# Fitting a helical minibinder to a PaaX-like Cas2-like domain

How can a small helical protein cover exposed aliphatic side chains while also satisfying the charges and backbone groups around them? That is the problem posed by this site on the transcriptional repressor PaaX-like central Cas2-like domain-containing protein from Bacteria candidate phyla, where strands, helices and loops all contribute to the surface.

Target sequence: MSGSDALNFYKPKTPAQWLIFLAAIGLTLTSPVGTRAFLKELNKHILKSQHDKNIKYESVQLSRALYGLKKRRMIKIRKIGDKTIIELTEKGKRRKLKYDVEHIKIPKQDKWDGKWRMIMFDIPESEKFAREALREKLKNLGFAQFQKSIWIYPYPCENEIDFVTEFFSIAKHVNLITVKIDDDRPLRAEFNL

The starting binder has 63 residues, arranged as two helices joined by a loop.

Starting sequence: NKEKEKEALKALEDKDKATKKDTDVFFANGGDADSPETKKAAKELKEAMAELKKKLDEYEASQ

This is the structural model for those sequences.
Amino acid sequence: MSGSDALNFYKPKTPAQWLIFLAAIGLTLTSPVGTRAFLKELNKHILKSQHDKNIKYESVQLSRALYGLKKRRMIKIRKIGDKTIIELTEKGKRRKLKYDVEHIKIPKQDKWDGKWRMIMFDIPESEKFAREALREKLKNLGFAQFQKSIWIYPYPCENEIDFVTEFFSIAKHVNLITVKIDDDRPLRAEFNL
Amino acid sequence: NKEKEKEALKALEDKDKATKKDTDVFFANGGDADSPETKKAAKELKEAMAELKKKLDEYEASQ
């Protein structure tokens, strides 16, 4: 897990998502668990991780989210000295990855480089659910379907595709290439290029 | 017991430094996750978090 993964999901939408996000980057607090000061400190970390918004959560929302995550064994709360450490469990790490895949987006580009990114896959029938999940994700990411297993996008996306295909454990069946297409008028019309 | 506590607190300090460096490097590189500097900082943070987990496990076992 890297800081870049954490920054890609800077705007979780719920207190539970924020706690998972913060725990993934090593959340440490100095207030006793369950106190008002502890919950205020949590809000400070949430605010610090927001560059464009000032979302604050009520203490009851944070407390419910914290307790729920602990009860479901998504987080572990550890104490050492006067520090409290909120750690993702293995179950919590898997939930974080699922969240990351659900919210991943390809960054907007100001200028097109004139090249196309083509995704080609030959996924065996034994992995048909992963194949269909990939197709749905490509559609939601804005890819144009050229054939059942050939999808096209105008902007760089290697990191996003690598992440998604690793999550579904099908990366070995998927190839991404960057190409120029001689007659790309229909594709350019589809992407308003 | 006290030795294990000191070791865990040191590992926590090292993890906090690695967290700050990872964040600072990421923003210094315009949010580019693929830059060598960002990748190195992320790897160092991952290693520091693993060491912290190890020391916390040892400390808790010593209680």

All structures and effects here are computed, and none is confirmed by experiment. Each step makes one or more changes to the binder and is compared with the running best, initially the starting design.

## The helices against the target's strands and I25

The first step, F27->L + L56->V, is a predicted loss. In the starting design, F27 of helix 1 rests on target H51, while L56 of helix 2 lies against target R78, I80 and I85. Both replacements are smaller and may cover less surface, but the variant has no reliable placement and the two effects cannot be separated.

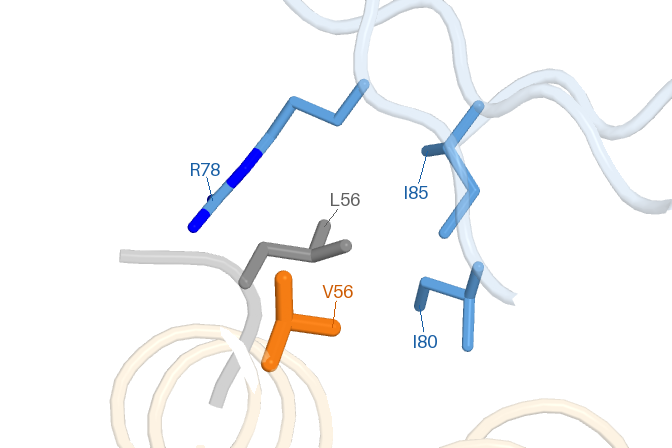
L56->V beside target R78, I80 and I85, with the old side chain gray, the new one orange and target residues blue. Here and below, any dashes link polar atoms that lie close in one sampled model; the text goes by what most predictions agree on, which may be fewer bonds.

K46->W is strongly disfavored by the calculation. This helix 2 lysine has no consistent partner on the target, so no broken contact explains the result. The bulky indole may be hard to accommodate, though the variant's position is too uncertain to tell.

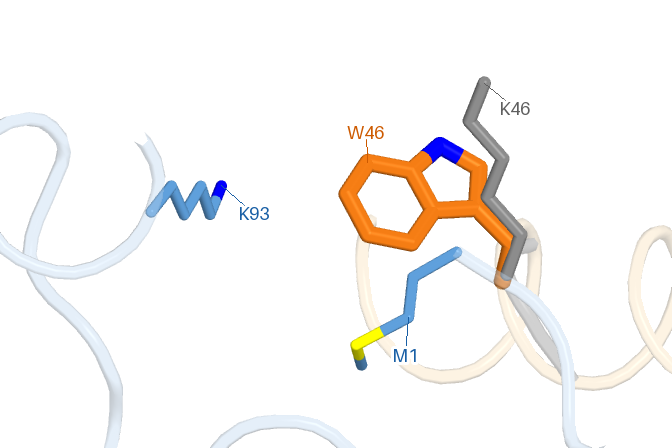
K46->W near target M1 and K93, with the variant overlaid on the earlier design's pose.

With L9->H, the design is expected to be a much weaker binder. L9 in helix 1 packs against target I80, and a polar imidazole is probably a poor partner for that hydrocarbon. No dependable complex emerges.

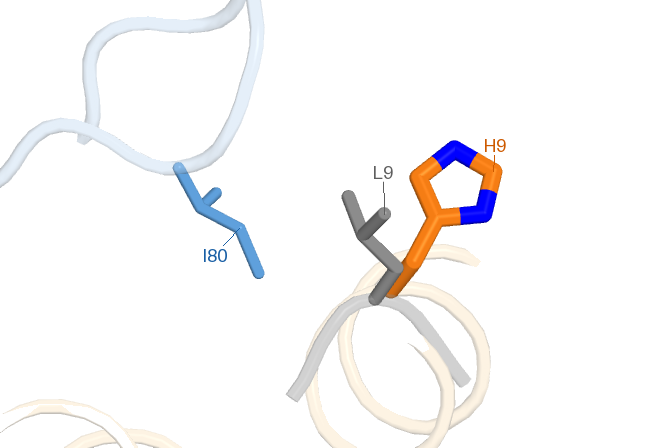
L9->H beside target I80.

T19->L brings a large predicted loss. The helix 1 threonine only grazes target I25, and the leucine variant cannot be docked with confidence. Added bulk or the missing hydroxyl could be responsible; the original contact is too faint to decide.

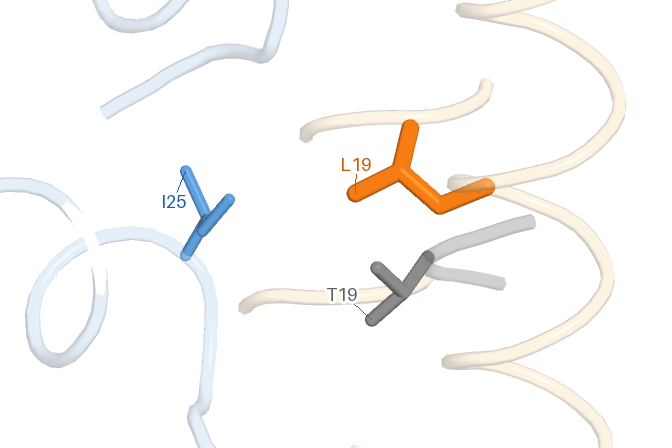
T19->L near target I25, with the variant superimposed on the earlier pose.

L12->M is expected to hurt badly. From helix 1, L12 touches target T28, K83 and I85. Methionine keeps the nonpolar character, yet the binding mode becomes uncertain, suggesting that a longer, unbranched chain fits this space poorly.

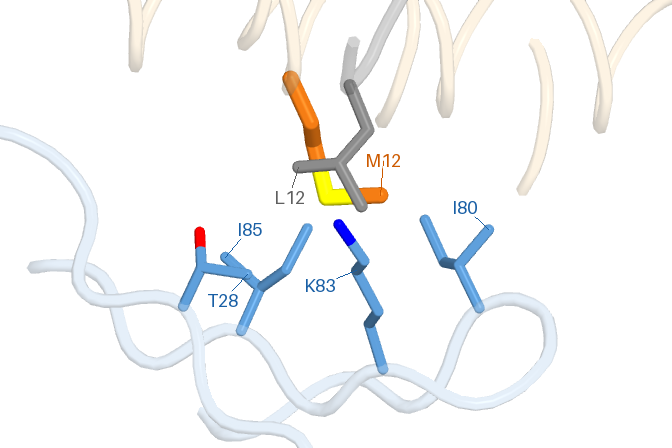
L12->M among target T28, I80, K83 and I85.

The calculation strongly disfavors A8->Y + K53->M. A8 in helix 1 sits against target I80, where tyrosine could crowd the interface. K53 in helix 2 lies near the like charge of target R78, a repulsion that methionine should remove. With no trustworthy arrangement for the pair, neither change can be judged alone.

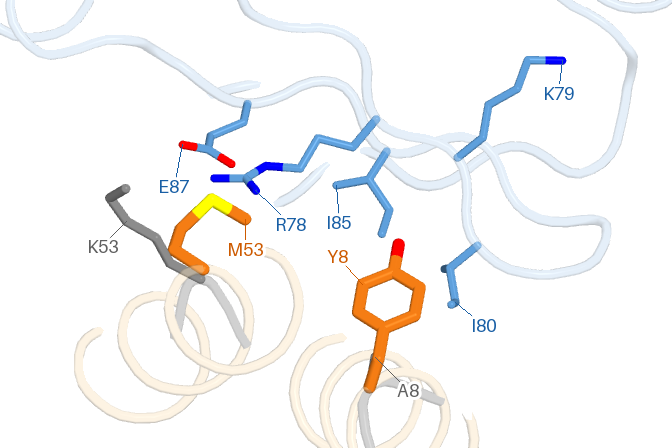
A8->Y + K53->M near target R78, K79, I80, I85 and E87, with the variant laid over the earlier pose.

M49->Q is expected to give a weaker binder, and its placement is unresolved. M49 of helix 2 covers target A24 and I25. Glutamine has similar reach, but its amide probably pays a desolvation cost against these nonpolar side chains. The starting design remains the running best.

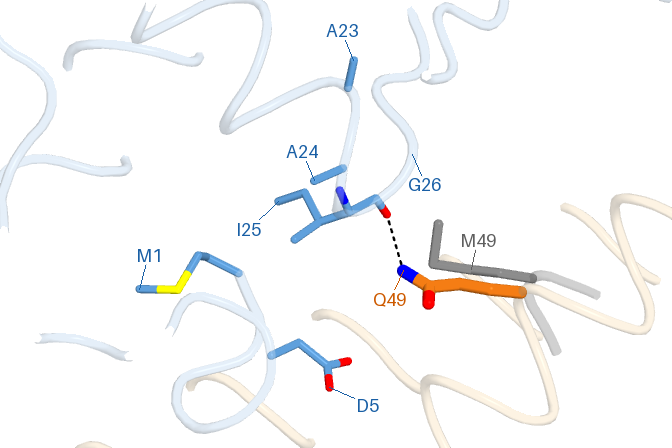
M49->Q with target M1, D5, A23, A24, I25 and G26.

## The connecting loop and the strand patch

D34->N is favored by the calculation and becomes the running best. In the binder's loop, the aspartate hydrogen-bonds to target N159, whereas the asparagine simply packs against it. A gain despite the lost bond suggests that a neutral amide is easier to seat here than a carboxylate.

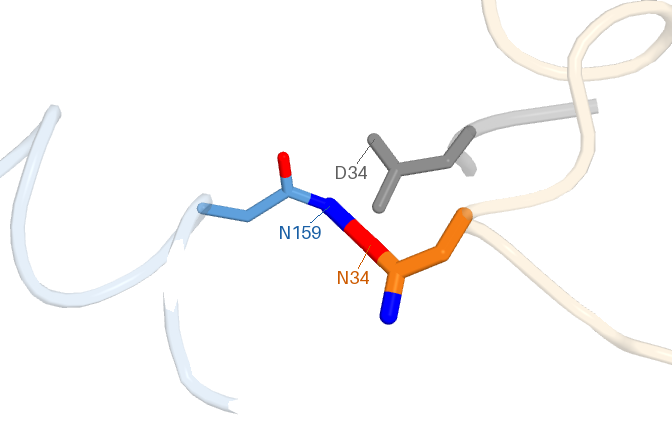
D34->N beside target N159.

L12->V yields a predicted gain and is carried forward. Valine keeps the contacts with target K83 and I85 but releases T28, which now hydrogen-bonds to binder D16. Binder M49 also reaches target G26. Taken with the methionine result, this suggests that a compact side chain lets neighboring groups settle closer.

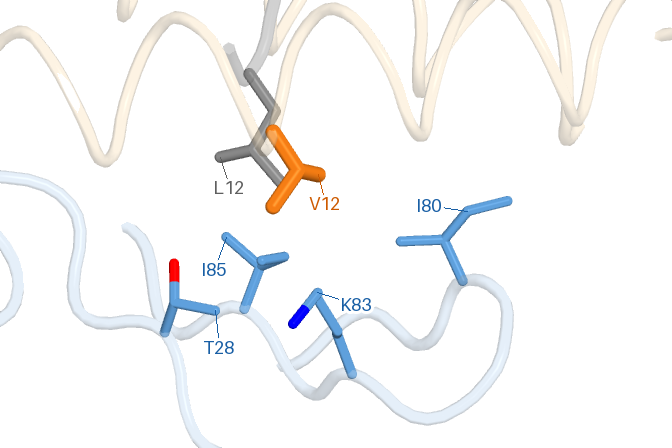
L12->V among target T28, I80, K83 and I85.

D57->Q is a large predicted loss. The salt bridge from this helix 2 aspartate to target R78 disappears, and glutamine finds no stable partner. Binder E60 also loses its bridge to target K76, and M49 leaves target G26. Binder D22 gains a hydrogen bond to the backbone of target S4, while K53 trades one like-charged neighbor, target R78, for another, K93. The missing ion pair is a plausible cause of the loss.

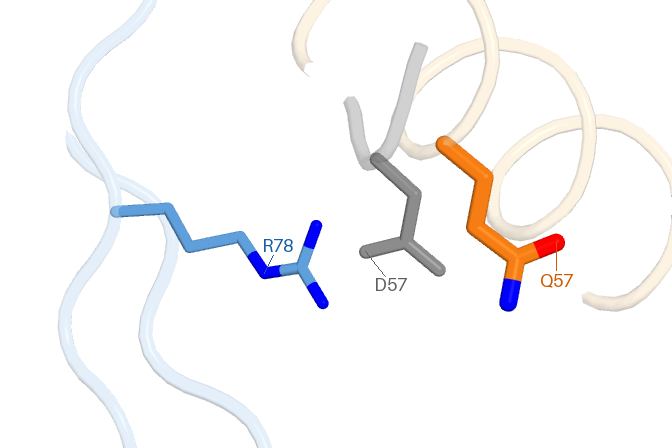
D57->Q beside target R78.

A33->F is predicted to be about neutral and is not kept. The loop alanine just brushes target S4, whereas phenylalanine lies against target D5, N8 and F9. Binder T19 and F26 also come to pack on target I25 and N8, respectively. The contacts do not explain why this broader interface earns nothing.

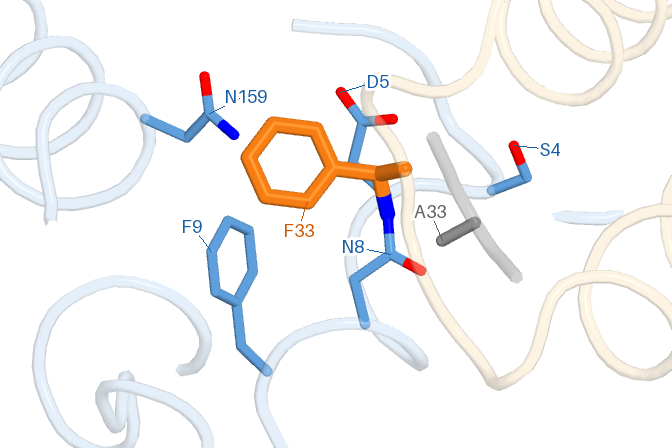
A33->F with target S4, D5, N8, F9 and N159.

## Helix 2 along R78 and I80

F26->M + L56->I is expected to make a much weaker binder. Neither side chain at position 26 in helix 1 touches the target consistently. I56 retains target R78 but loses I80 and I85, and the binder shifts. Its T19 gains target I25, but E5, M49 and E60 part from target I80, G26 and K76, respectively. Branching near the backbone may spoil the fit at 56, although both isoleucine and the earlier valine come with a second change.

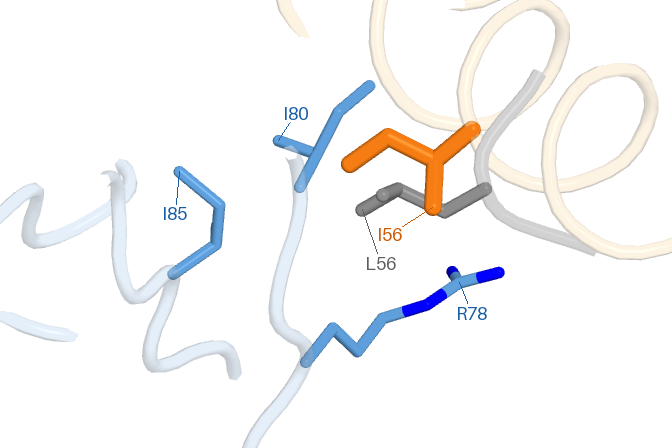
L56->I beside target R78, I80 and I85.

D57->E is expected to hurt. Glutamate preserves the charge but makes only glancing contact with target R78. Binder N34 gains hydrogen bonds to target E160 and the backbone of E158 and N159, and binder K53 moves clear of R78, yet these do not compensate. The salt bridge seems to need aspartate's length as well as its charge.

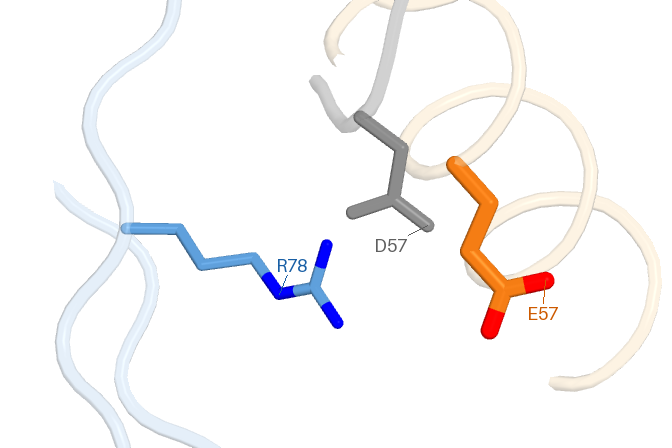
D57->E beside target R78.

Y59->P is heavily disfavored by the calculation, leaving no credible bound arrangement. Proline removes a ring that packs on target I80 and lacks the backbone NH used in helical hydrogen bonding, so it may also distort the end of helix 2.

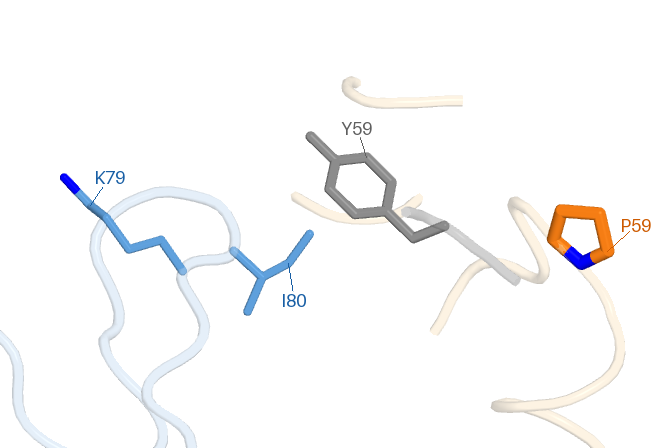
Y59->P near target K79 and I80, with the variant placed on the earlier pose.

## Around target H51, N8 and the strands

D22->R + F27->H, both in helix 1, gives a large predicted gain and becomes the running best. D22 hydrogen-bonds to the backbone of target G3, whereas R22 packs against target I25. H27 keeps phenylalanine's packing on target H51 and adds hydrogen bonds to H51 and the backbone of target K48. An imidazole plausibly suits this spot by being both flat and polar.

The binder also repositions. F26 meets target H51, and N34 packs on target L7 and bonds to the backbone of N8, while M49 leaves target I25 and E60 leaves target K76. The credit belongs to the pair, since neither change is tested alone.

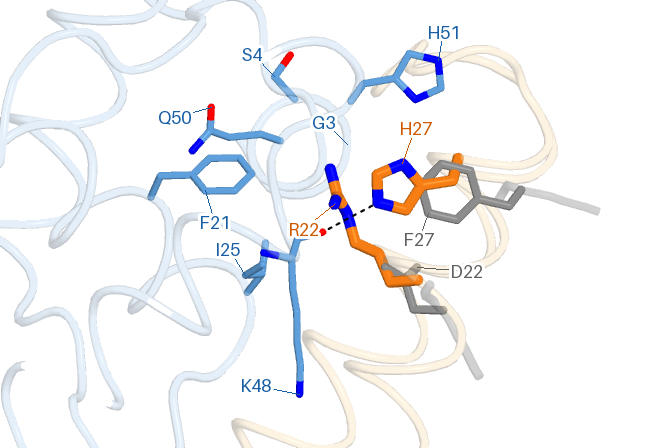
D22->R + F27->H with target G3, S4, F21, I25, K48, Q50 and H51.

The reversal N34->D is a predicted loss. By now N34 packs on target L7 and F9, hydrogen-bonds to the backbone of N8 and uses its own backbone to bond to N159. Aspartate only skims N8, and packing is lost between binder D16, K39 and A42 and target T28, L7 and A6, respectively. The neutral amide is preferred again, perhaps because it can donate hydrogen bonds and costs less to bury.

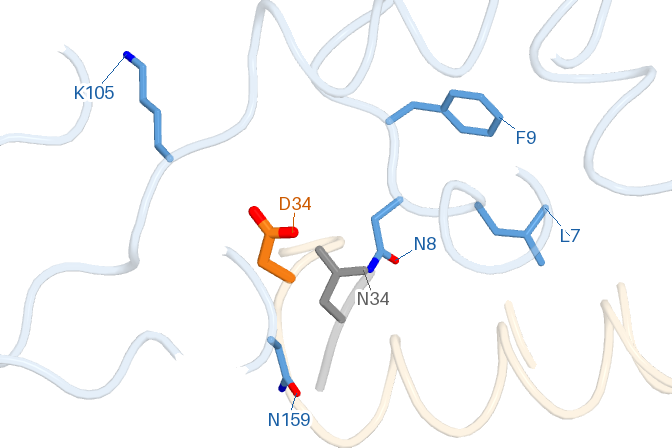
N34->D among target L7, N8, F9, K105 and N159.

A8->M + D57->E is expected to weaken binding greatly, and the complex is no longer well defined. The changes affect the close approach to target I80 and the salt bridge to target R78. Glutamate alone is disfavored in an earlier background, and methionine may add crowding, but its share is unknown.

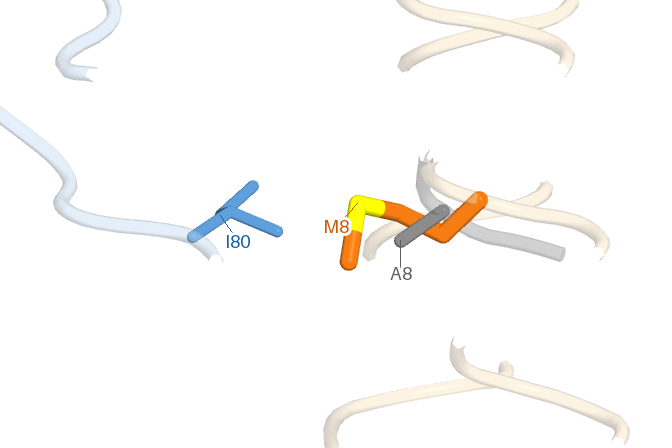
A8->M beside target I80.

## What the site asks of a binder

The best design overall carries L12->V + D22->R + F27->H + D34->N. It has a confidently modelled interface and is expected to be a much stronger binder than the start.

Final sequence: NKEKEKEALKAVEDKDKATKKRTDVFHANGGDANSPETKKAAKELKEAMAELKKKLDEYEASQ

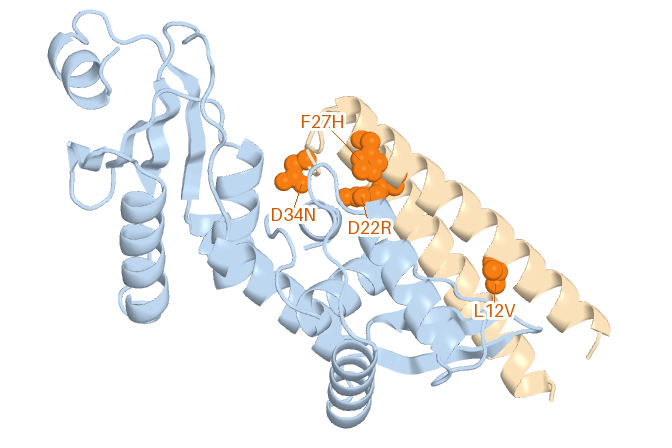
The whole final complex, with the target pale blue, the binder pale orange and side chains that differ from the start as orange spheres.

The predictions favor close, largely nonpolar packing on the target's strands. Binder E5, A8, L9, L56 and Y59 surround target I80, while a compact valine at 12 meets target K83 and I85. Nearby, target R78 pairs with binder D57 and E60, with aspartate preferred at 57 over either longer replacement.

Around the target's A24 to T28 stretch, the calculations favor methionine over glutamine at binder position 49, with K15, D16, T19 and K46 supplying hydrogen bonds. They also favor R22 and H27 together, facing target I25 and H51, and a neutral amide at 34 against target L7 to F9.

By the same predictions, a designer should avoid polar replacements at 9 and 49, methionine at 12, leucine at 19, tryptophan at 46 and proline at 59. Larger residues at 8 and beta-branched ones at 56 are suspect, although they appear only in paired changes.